# Engineering an antibody Fv against a Tenacibaculum MazG protein

The target is the NTP pyrophosphohydrolase MazG putative catalytic core domain-containing protein from Tenacibaculum.

Target sequence: MTENEAIQKIQEELVKAESKHPFWPTDILHQIAIVNEESGEATRAALQYQYEKGELKEVQTELIQTAAMCIRMLKNLDL

Starting Fv, numbered sequentially along each chain: VH: EVQLVQSGAEVKKPGASVKVSCKASGYNFEYQFFHWVRQAPGQGLEWIGYIFPNSGYTTYRRKFQGRVTMTADTSTSTVYMELSSLRSEDTAVYYCARDYPESEYIVIEYWGQGTLVTVSS VL: DVQVTQSPSSLSASVGDRVTITCRSSQSLTSYDGDNLLSWYLHKPGKAPQLLIYEASTRASGVPDRFSGSGSGTDFTLTISSLQPEDFATYYCQQYEDTPYTFGQGTKVEIK

In silico complex, binder last:
Amino acid sequence: MTENEAIQKIQEELVKAESKHPFWPTDILHQIAIVNEESGEATRAALQYQYEKGELKEVQTELIQTAAMCIRMLKNLDL
Amino acid sequence: EVQLVQSGAEVKKPGASVKVSCKASGYNFEYQFFHWVRQAPGQGLEWIGYIFPNSGYTTYRRKFQGRVTMTADTSTSTVYMELSSLRSEDTAVYYCARDYPESEYIVIEYWGQGTLVTVSS
Amino acid sequence: DVQVTQSPSSLSASVGDRVTITCRSSQSLTSYDGDNLLSWYLHKPGKAPQLLIYEASTRASGVPDRFSGSGSGTDFTLTISSLQPEDFATYYCQQYEDTPYTFGQGTKVEIK
């Protein structure tokens, strides 16, 4: 996966999340918990790949979801 | 109830541009995906791309990249597709379509009536 | 790009017949969550396409029980258990696992 392909996938995931789950919490601790949940799923996917015959595509999917939620949180940090 | 109403048929010469409109009724316009799909005479359905009106994010099939521009106007709940440098093979019925809200994925369900674009010398 | 190919390109059938149409994808259409991201559409001349099946096997709202979808990964089937007069149309599969989204070439179902 090239850098441009990764960026495109992250953007696609972001707009899908905003369409299907348009409500974003206002509490910053709730926001970072969402990001941490996605990061935890990426860790689980990596462990499954390493030890449980999980697929590398699943690691990619969780990383894309994590990055999309980071962007979503950054967009909603209104100072 | 969702309805998608498209602009009327167009006749164009090669090298011209066409801009087709698609007015959406119903709710939640800016948080839905709008697709454009065409069908040339005797051919199947061909996906062109989609737009997410809230951010203006677009993605296009590569063969249309550089010739197609999709835009949205949230104040009128209208999406547009502009196709430039028209060729005779661009003669087709152009459909706008909206995603299916009961799915967690981007699934096309609600279709406009179609707009015939004829490109002839 | 993900390509989907339908078989057959056309078929002739009578009212009451069981009809089977297949769709094969160049890549797996299975999402991370185990959903198969393939839909089926019915299209009649002069009308907008109609969604029949999404996620390989789920009927869209208002679609009659005679339409069913099955398959996973790369191989999918649309079945019409008892063909009705209104079912003579062209059927398309469409993948939505990855952009660009792509349609099969279509299967025309005609009256025998």
């Amino acid at each position: 996966m090239t850098e441009n392909e990764a960026i495109q996938k992250i953007q696609e995931e972001l707009v899908k999340a905003e369409s299907k789950h348009p409500f974003w919490p206002t509490d910053i601790l709730h926001q970072i918990a969402i990001v941490n949940e996605e990061s935890g799923e990426a860790t689980r996917a990596a462990l499954q790949y390493q030890y449980e015959k999980g697929e590398l595509k699943e690691v990619q999917t969780e990383l894309i979801q994590t990055a999309a939620m980071c962007i979503r949180m950054l967009k909603n940090l209104d100072l | 109830e969702v309805q998608l109403v498209q602009s009327g048929a167009e006749v164009k010469k090669p090298g011209a541009s066409v801009k087709v409109s698609c007015k959406a009724s119903g709710y939640n316009f800016e948080y839905q995906f709008f697709h454009w799909v065409r069908q040339a005479p005797g051919q199947g359905l061909e996906w062109i791309g989609y737009i997410f009106p809230n951010s203006g994010y677009t993605t296009y099939r590569r063969k249309f990249q550089g010739r197609v521009t999709m835009t949205a106007d949230t104040s009128t709940s209208t999406v547009y597709m502009e196709l430039s440098s028209l060729r005779s093979e661009d003669t087709a019925v152009y459909y706008c379509a909206r995603d299916y809200p009961e799915s967690e994925y981007i699934v096309i369900e609600y279709w406009g009536q179609g707009t015939l674009v004829t490109v002839s010398s | 790009d993900v390509q989907v190919t339908q078989s057959p390109s056309s078929l002739s059938a009578s009212v009451g017949d069981r009809v089977t149409i297949t769709c094969r994808s160049s890549q797996s259409l299975t999402s991370y969550d185990g959903d198969n991201l393939l839909s089926w559409y019915l299209h009649k001349p002069g009308k907008a396409p109609q969604l029949l099946i999404y996620e390989a096997s789920t009927r869209a709202s208002g679609v009659p029980d005679r339409f069913s979808g099955s398959g996973s990964g790369t191989d999918f089937t649309l079945t019409i258990s008892s063909l009705q007069p209104e079912d003579f149309a062209t059927y398309y599969c469409q993948q939505y696992e990855d952009t660009p989204y792509t349609f099969g070439q279509g299967t025309k179902v005609e009256i025998k």

All structures and binding effects described here are computed, not measured.

## The CDR3 loops and their surroundings

The first candidate combines heavy-chain Asp99→Ser with light-chain Glu97→Tyr and is predicted to weaken binding, so the starting design stands. Asp99 originally forms a salt bridge with target Lys20, and Glu97 with target Lys57. The candidate cannot be placed reliably, but removing these complementary charges is a plausible cause.

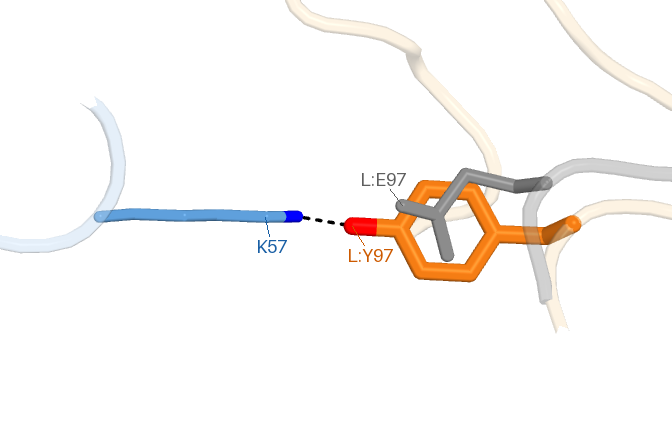
Light-chain Glu97→Tyr near target Lys57, with the old side chain gray, the new one orange and the target residue blue. Only one of the repeated predictions is pictured each time, with dashes for its possible hydrogen bonds; a bond that most other predictions lack is treated as absent in the text.

Heavy-chain Ser103→Tyr with Tyr105→Ile is computed to be strongly unfavorable and is discarded. Both original residues make backbone hydrogen bonds with target Lys20. No dependable pose emerges, though the new side chains may distort the loop that aligns those bonds.

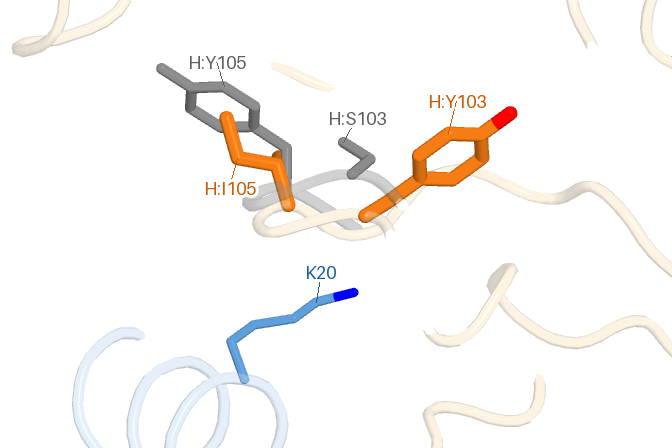
Heavy-chain Ser103→Tyr and Tyr105→Ile, laid onto the earlier pose beside target Lys20.

Heavy-chain Tyr57→Leu with light-chain Ser28→Asp leaves predicted binding about the same, and neither is kept. Leucine preserves the packing against target Gln11, Glu12 and Val15, suggesting that tyrosine's hydroxyl is dispensable. Light-chain residue 28 only grazes target Lys57 in either form.

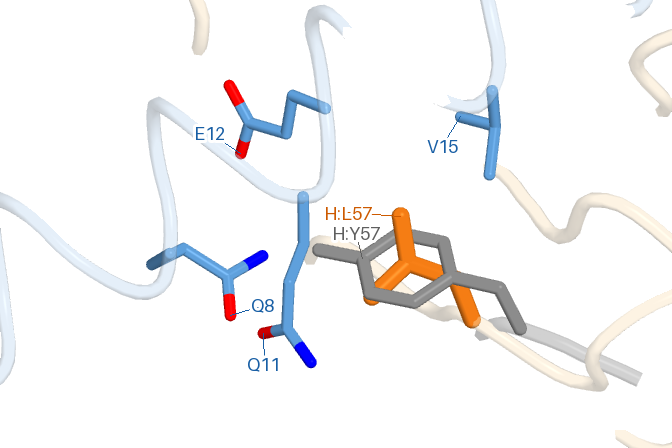
Heavy-chain Tyr57→Leu with target Gln8, Gln11, Glu12 and Val15.

Pairing heavy-chain Tyr105→Gln with light-chain Asp98→Gln is computed to be neutral and is not adopted. Gln105 retains the backbone bond to target Lys20 and adds a hydrogen bond to Lys16. Replacing Asp98 sacrifices a salt bridge to target Lys9 but removes a like charge near target Glu12, so gains and losses may cancel.

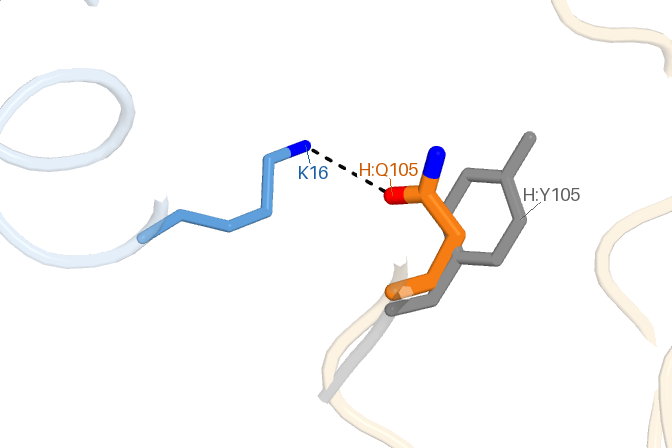
Heavy-chain Tyr105→Gln beside target Lys16.

## The helix face around target Val15

Heavy-chain Phe52→Tyr with light-chain Asp98→Phe is predicted to weaken binding greatly and is dropped. Phe52, in CDR-H2, lies against target Val15, Glu18 and Ser19. An added hydroxyl may fit poorly there, and Phe98 cannot form a salt bridge to target Lys9, but the pose is too uncertain to confirm either explanation.

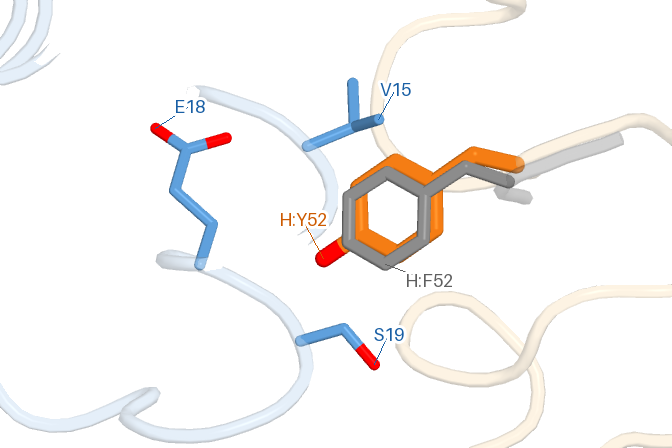
Heavy-chain Phe52→Tyr with target Val15, Glu18 and Ser19.

Heavy-chain Tyr57→Phe with Pro101→Tyr is predicted to strengthen binding and becomes the best design so far. Phe57 keeps its contacts with target Gln11, Glu12 and Val15 and also reaches Gln8. Tyr101 brushes target Lys20, whereas proline has no persistent contact. Either broader packing or an altered CDR-H3 shape could be responsible.

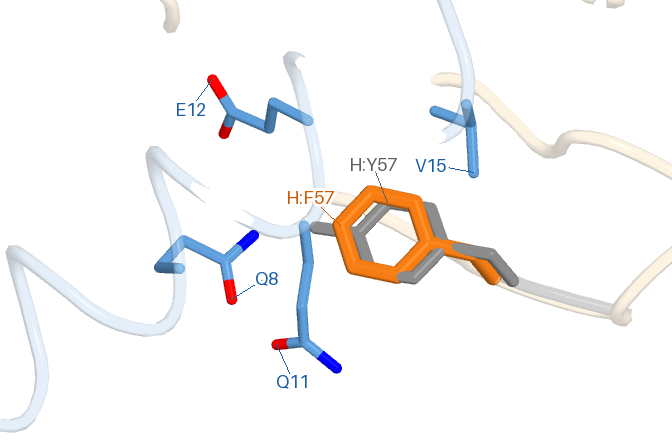
Heavy-chain Tyr57→Phe with target Gln8, Gln11, Glu12 and Val15.

On this new background, heavy-chain Phe52→Ile with Ser103→Trp is computed to be highly unfavorable and is rejected. No trustworthy pose results. Isoleucine may not replace the flat ring over target Val15, Glu18 and Ser19, while tryptophan may crowd the loop at target Lys20.

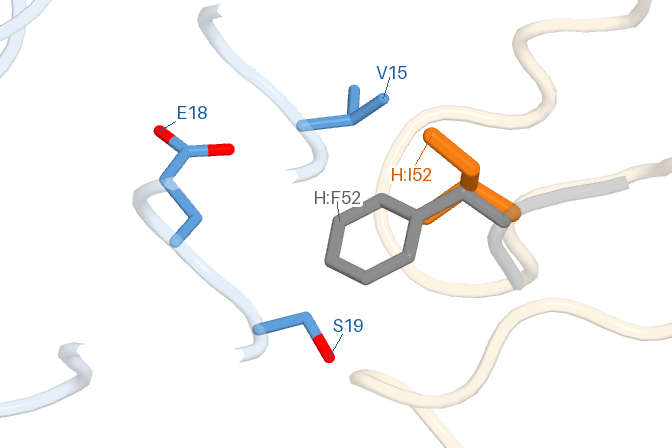
Heavy-chain Phe52→Ile, laid onto the earlier pose with target Val15, Glu18 and Ser19.

Combining heavy-chain Phe52→Val and Thr59→His is predicted to weaken binding sharply, so neither is retained. Valine touches target Val15 but loses Glu18 and Ser19. Histidine keeps threonine's hydrogen bond to target Gln8 but not the one to Glu12. The pose shifts and heavy-chain Phe57 loses much of its packing, suggesting that these CDR-H2 residues seat the helix together.

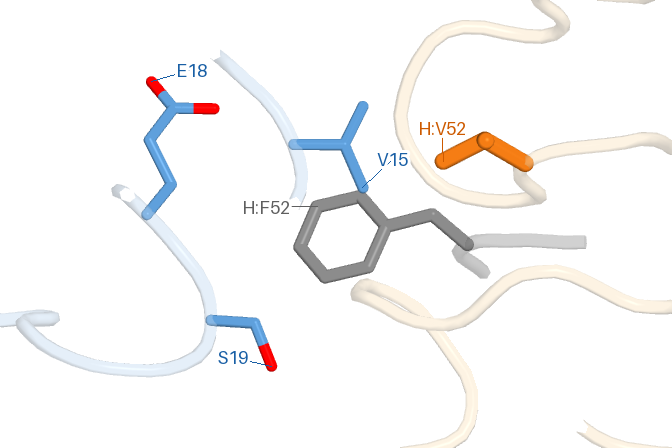
Heavy-chain Phe52→Val with target Val15, Glu18 and Ser19.

In CDR-H1, heavy-chain Tyr31→Phe with Phe33→Leu makes little predicted difference and is set aside. Residue 31 trades a backbone hydrogen bond with target Ser19 for packing against Pro22. Residue 33 still meets target Val15 and Ser19 but loses Lys16, so its ring appears replaceable.

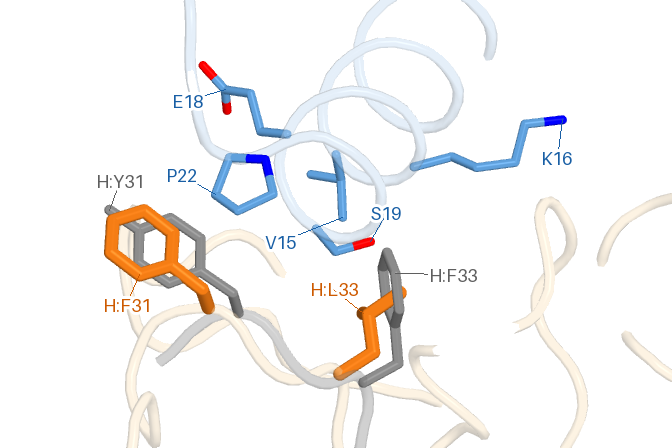
Heavy-chain Tyr31→Phe and Phe33→Leu with target Val15, Lys16, Ser19 and Pro22.

Heavy-chain Phe57→Met with light-chain Thr99→Arg is computed to be very unfavorable and is discarded. In the best design so far, Thr99 hydrogen-bonds to target Lys9 and Glu12. The new pose is unresolved, but a long, positive arginine could disrupt those bonds, and methionine may pack differently from the ring.

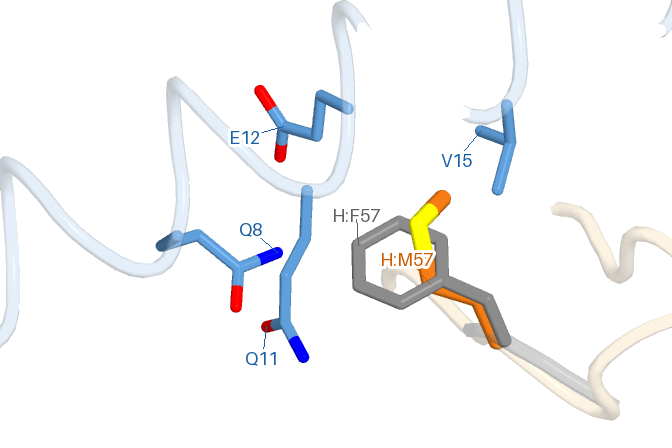
Heavy-chain Phe57→Met with target Gln8, Gln11, Glu12 and Val15.

Heavy-chain Phe33→Leu with Tyr50→Lys is predicted to weaken binding severely and is dropped. Tyr50 only skims target Glu12 and Val15, whereas lysine forms a salt bridge with Glu12. However, Leu33 now makes no lasting contact, and heavy-chain Phe52 and Thr59 lose target Ser19 and Gln8, respectively. Since Leu33 is tolerated in the earlier pairing, a charge beside the nonpolar patch is the likelier problem.

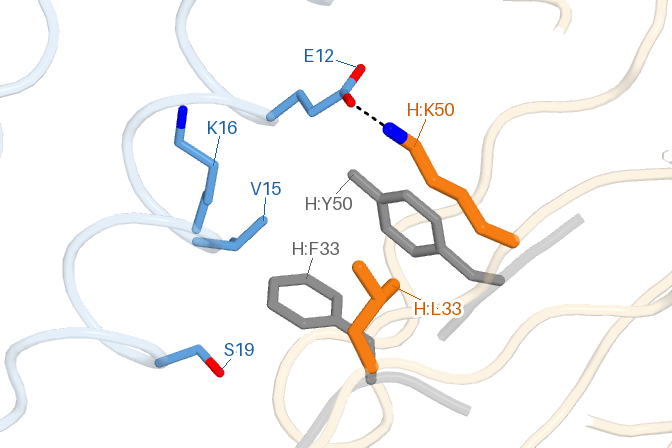
Heavy-chain Phe33→Leu and Tyr50→Lys with target Glu12, Val15, Lys16 and Ser19.

## Light-chain contacts and the heavy-chain loops

Heavy-chain Phe33→Val with light-chain Tyr32→Arg is computed to be favorable, and both changes carry forward. Tyr32, in CDR-L1, rests against target Glu58 and Glu62, while arginine forms salt bridges with these and Glu41. Val33 makes only glancing contact, heavy-chain Tyr50 settles against target Val15, and heavy-chain Tyr31 loses its bond to target Ser19. Matching the acidic patch with a positive charge probably helps, although neither change is tested alone.

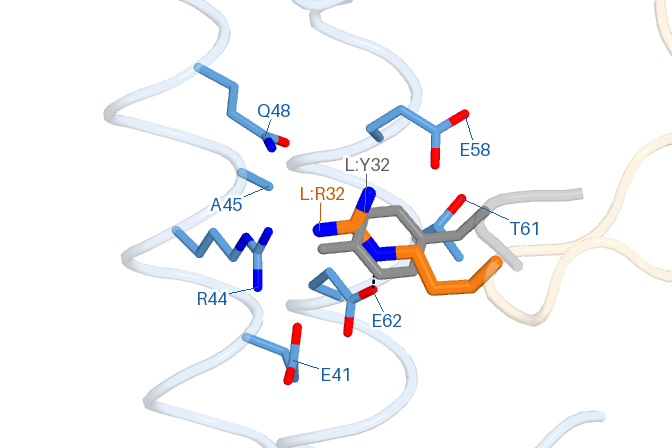
Light-chain Tyr32→Arg among target residues including Glu41, Glu58 and Glu62.

Heavy-chain Phe57→Leu with light-chain Thr99→Leu is predicted to weaken binding greatly and is rejected. There is no reliable pose to inspect. Because Leu57 is tolerated in an earlier candidate, suspicion falls on Leu99, whose side chain cannot hydrogen-bond to target Lys9 or Glu12.

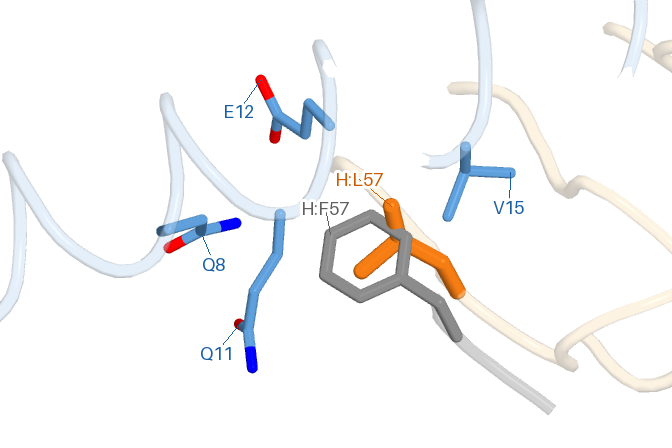
Heavy-chain Phe57→Leu with target Gln8, Gln11, Glu12 and Val15.

Heavy-chain Tyr100→Asn with light-chain Arg32→Lys is predicted to strengthen binding, making this the best design so far. Asn100 preserves the backbone bond to target Lys20. Lys32 keeps the salt bridge to target Glu62, exchanges Glu41 and Glu58 for Glu38, and hydrogen-bonds to Gln65. Heavy-chain Tyr31 regains its bond to target Ser19, while heavy-chain Phe57 loses target Gln8. Lysine may suit the acidic patch better, but the contacts do not settle which change matters.

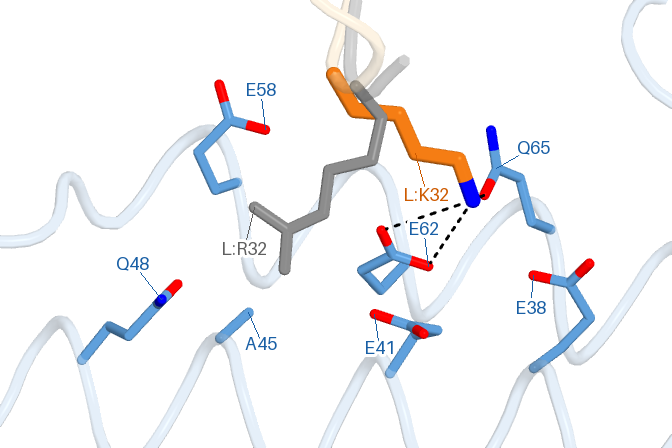
Light-chain Arg32→Lys among target residues including Glu38, Glu41, Glu58, Glu62 and Gln65.

Heavy-chain Phe52→Leu with Asn100→Ile is computed to be strongly unfavorable and is not kept. Ile100 maintains the backbone bond to target Lys20, but Leu52 reaches only target Val15, and heavy-chain Tyr31 loses its bond to target Ser19. Hydrophobicity alone seems insufficient at position 52.

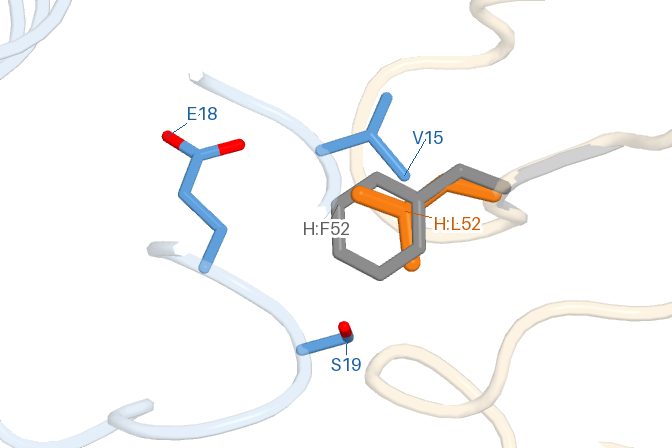
Heavy-chain Phe52→Leu with target Val15, Glu18 and Ser19.

Heavy-chain Phe52→Arg with Glu104→Gln is predicted to weaken binding drastically and is discarded. Its placement is uncertain. Arginine probably fails to reproduce the ring's packing despite the nearby negative charge of target Glu18, and glutamine may alter residue 104's hydrogen bond to target His21.

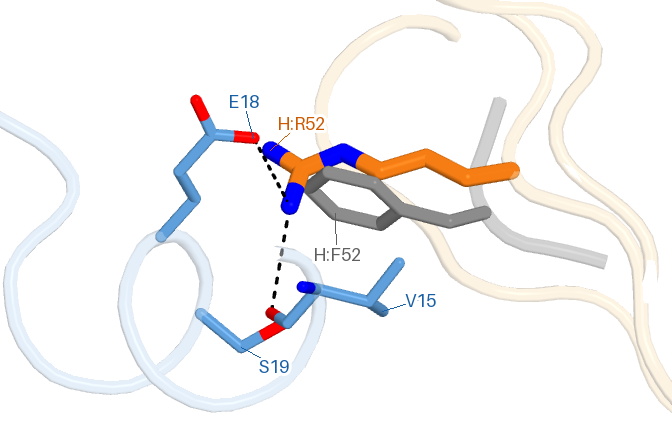
Heavy-chain Phe52→Arg with target Val15, Glu18 and Ser19.

## The whole interface

The best design overall carries heavy-chain Phe33→Val, Tyr57→Phe, Tyr100→Asn and Pro101→Tyr, plus light-chain Tyr32→Lys. It is predicted to bind far better than the starting Fv, with a confidently modelled interface.

Final sequence: VH: EVQLVQSGAEVKKPGASVKVSCKASGYNFEYQVFHWVRQAPGQGLEWIGYIFPNSGFTTYRRKFQGRVTMTADTSTSTVYMELSSLRSEDTAVYYCARDNYESEYIVIEYWGQGTLVTVSS VL: DVQVTQSPSSLSASVGDRVTITCRSSQSLTSKDGDNLLSWYLHKPGKAPQLLIYEASTRASGVPDRFSGSGSGTDFTLTISSLQPEDFATYYCQQYEDTPYTFGQGTKVEIK

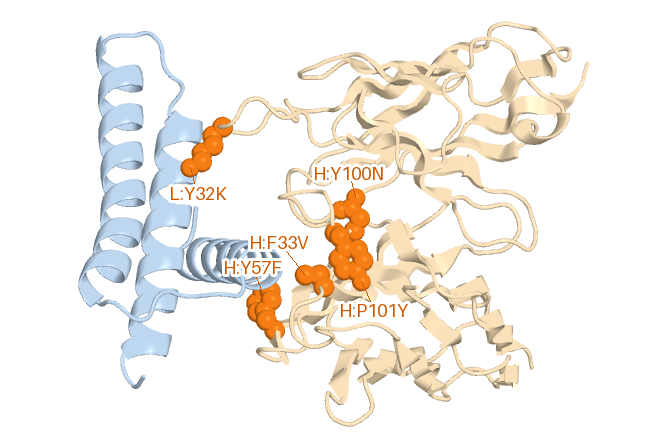
The final complex, with the target pale blue, the binder pale orange and the changed side chains as orange spheres.

The predictions favor aromatic packing around target Val15, supplied by heavy-chain Tyr50, Phe52 and Phe57, while heavy-chain position 33 can be smaller. Beside this patch, they favor small hydrogen-bonding residues: heavy-chain Thr59 for target Gln8 and Glu12, and light-chain Thr99 for target Lys9 and Glu12. Target Lys20 is best met by acidic heavy-chain Asp99 and backbone bonds involving CDR-H3 positions 100, 103 and 105. The acidic patch around target Glu62 calls for a positive residue at light-chain position 32, with lysine in the best design.

The same predictions argue against replacing heavy-chain Phe52 or light-chain Thr99, putting a bulky aromatic at heavy-chain position 103, or introducing lysine at heavy-chain position 50. Each caution is inferred from paired changes, and keeping Phe52 has the most consistent support.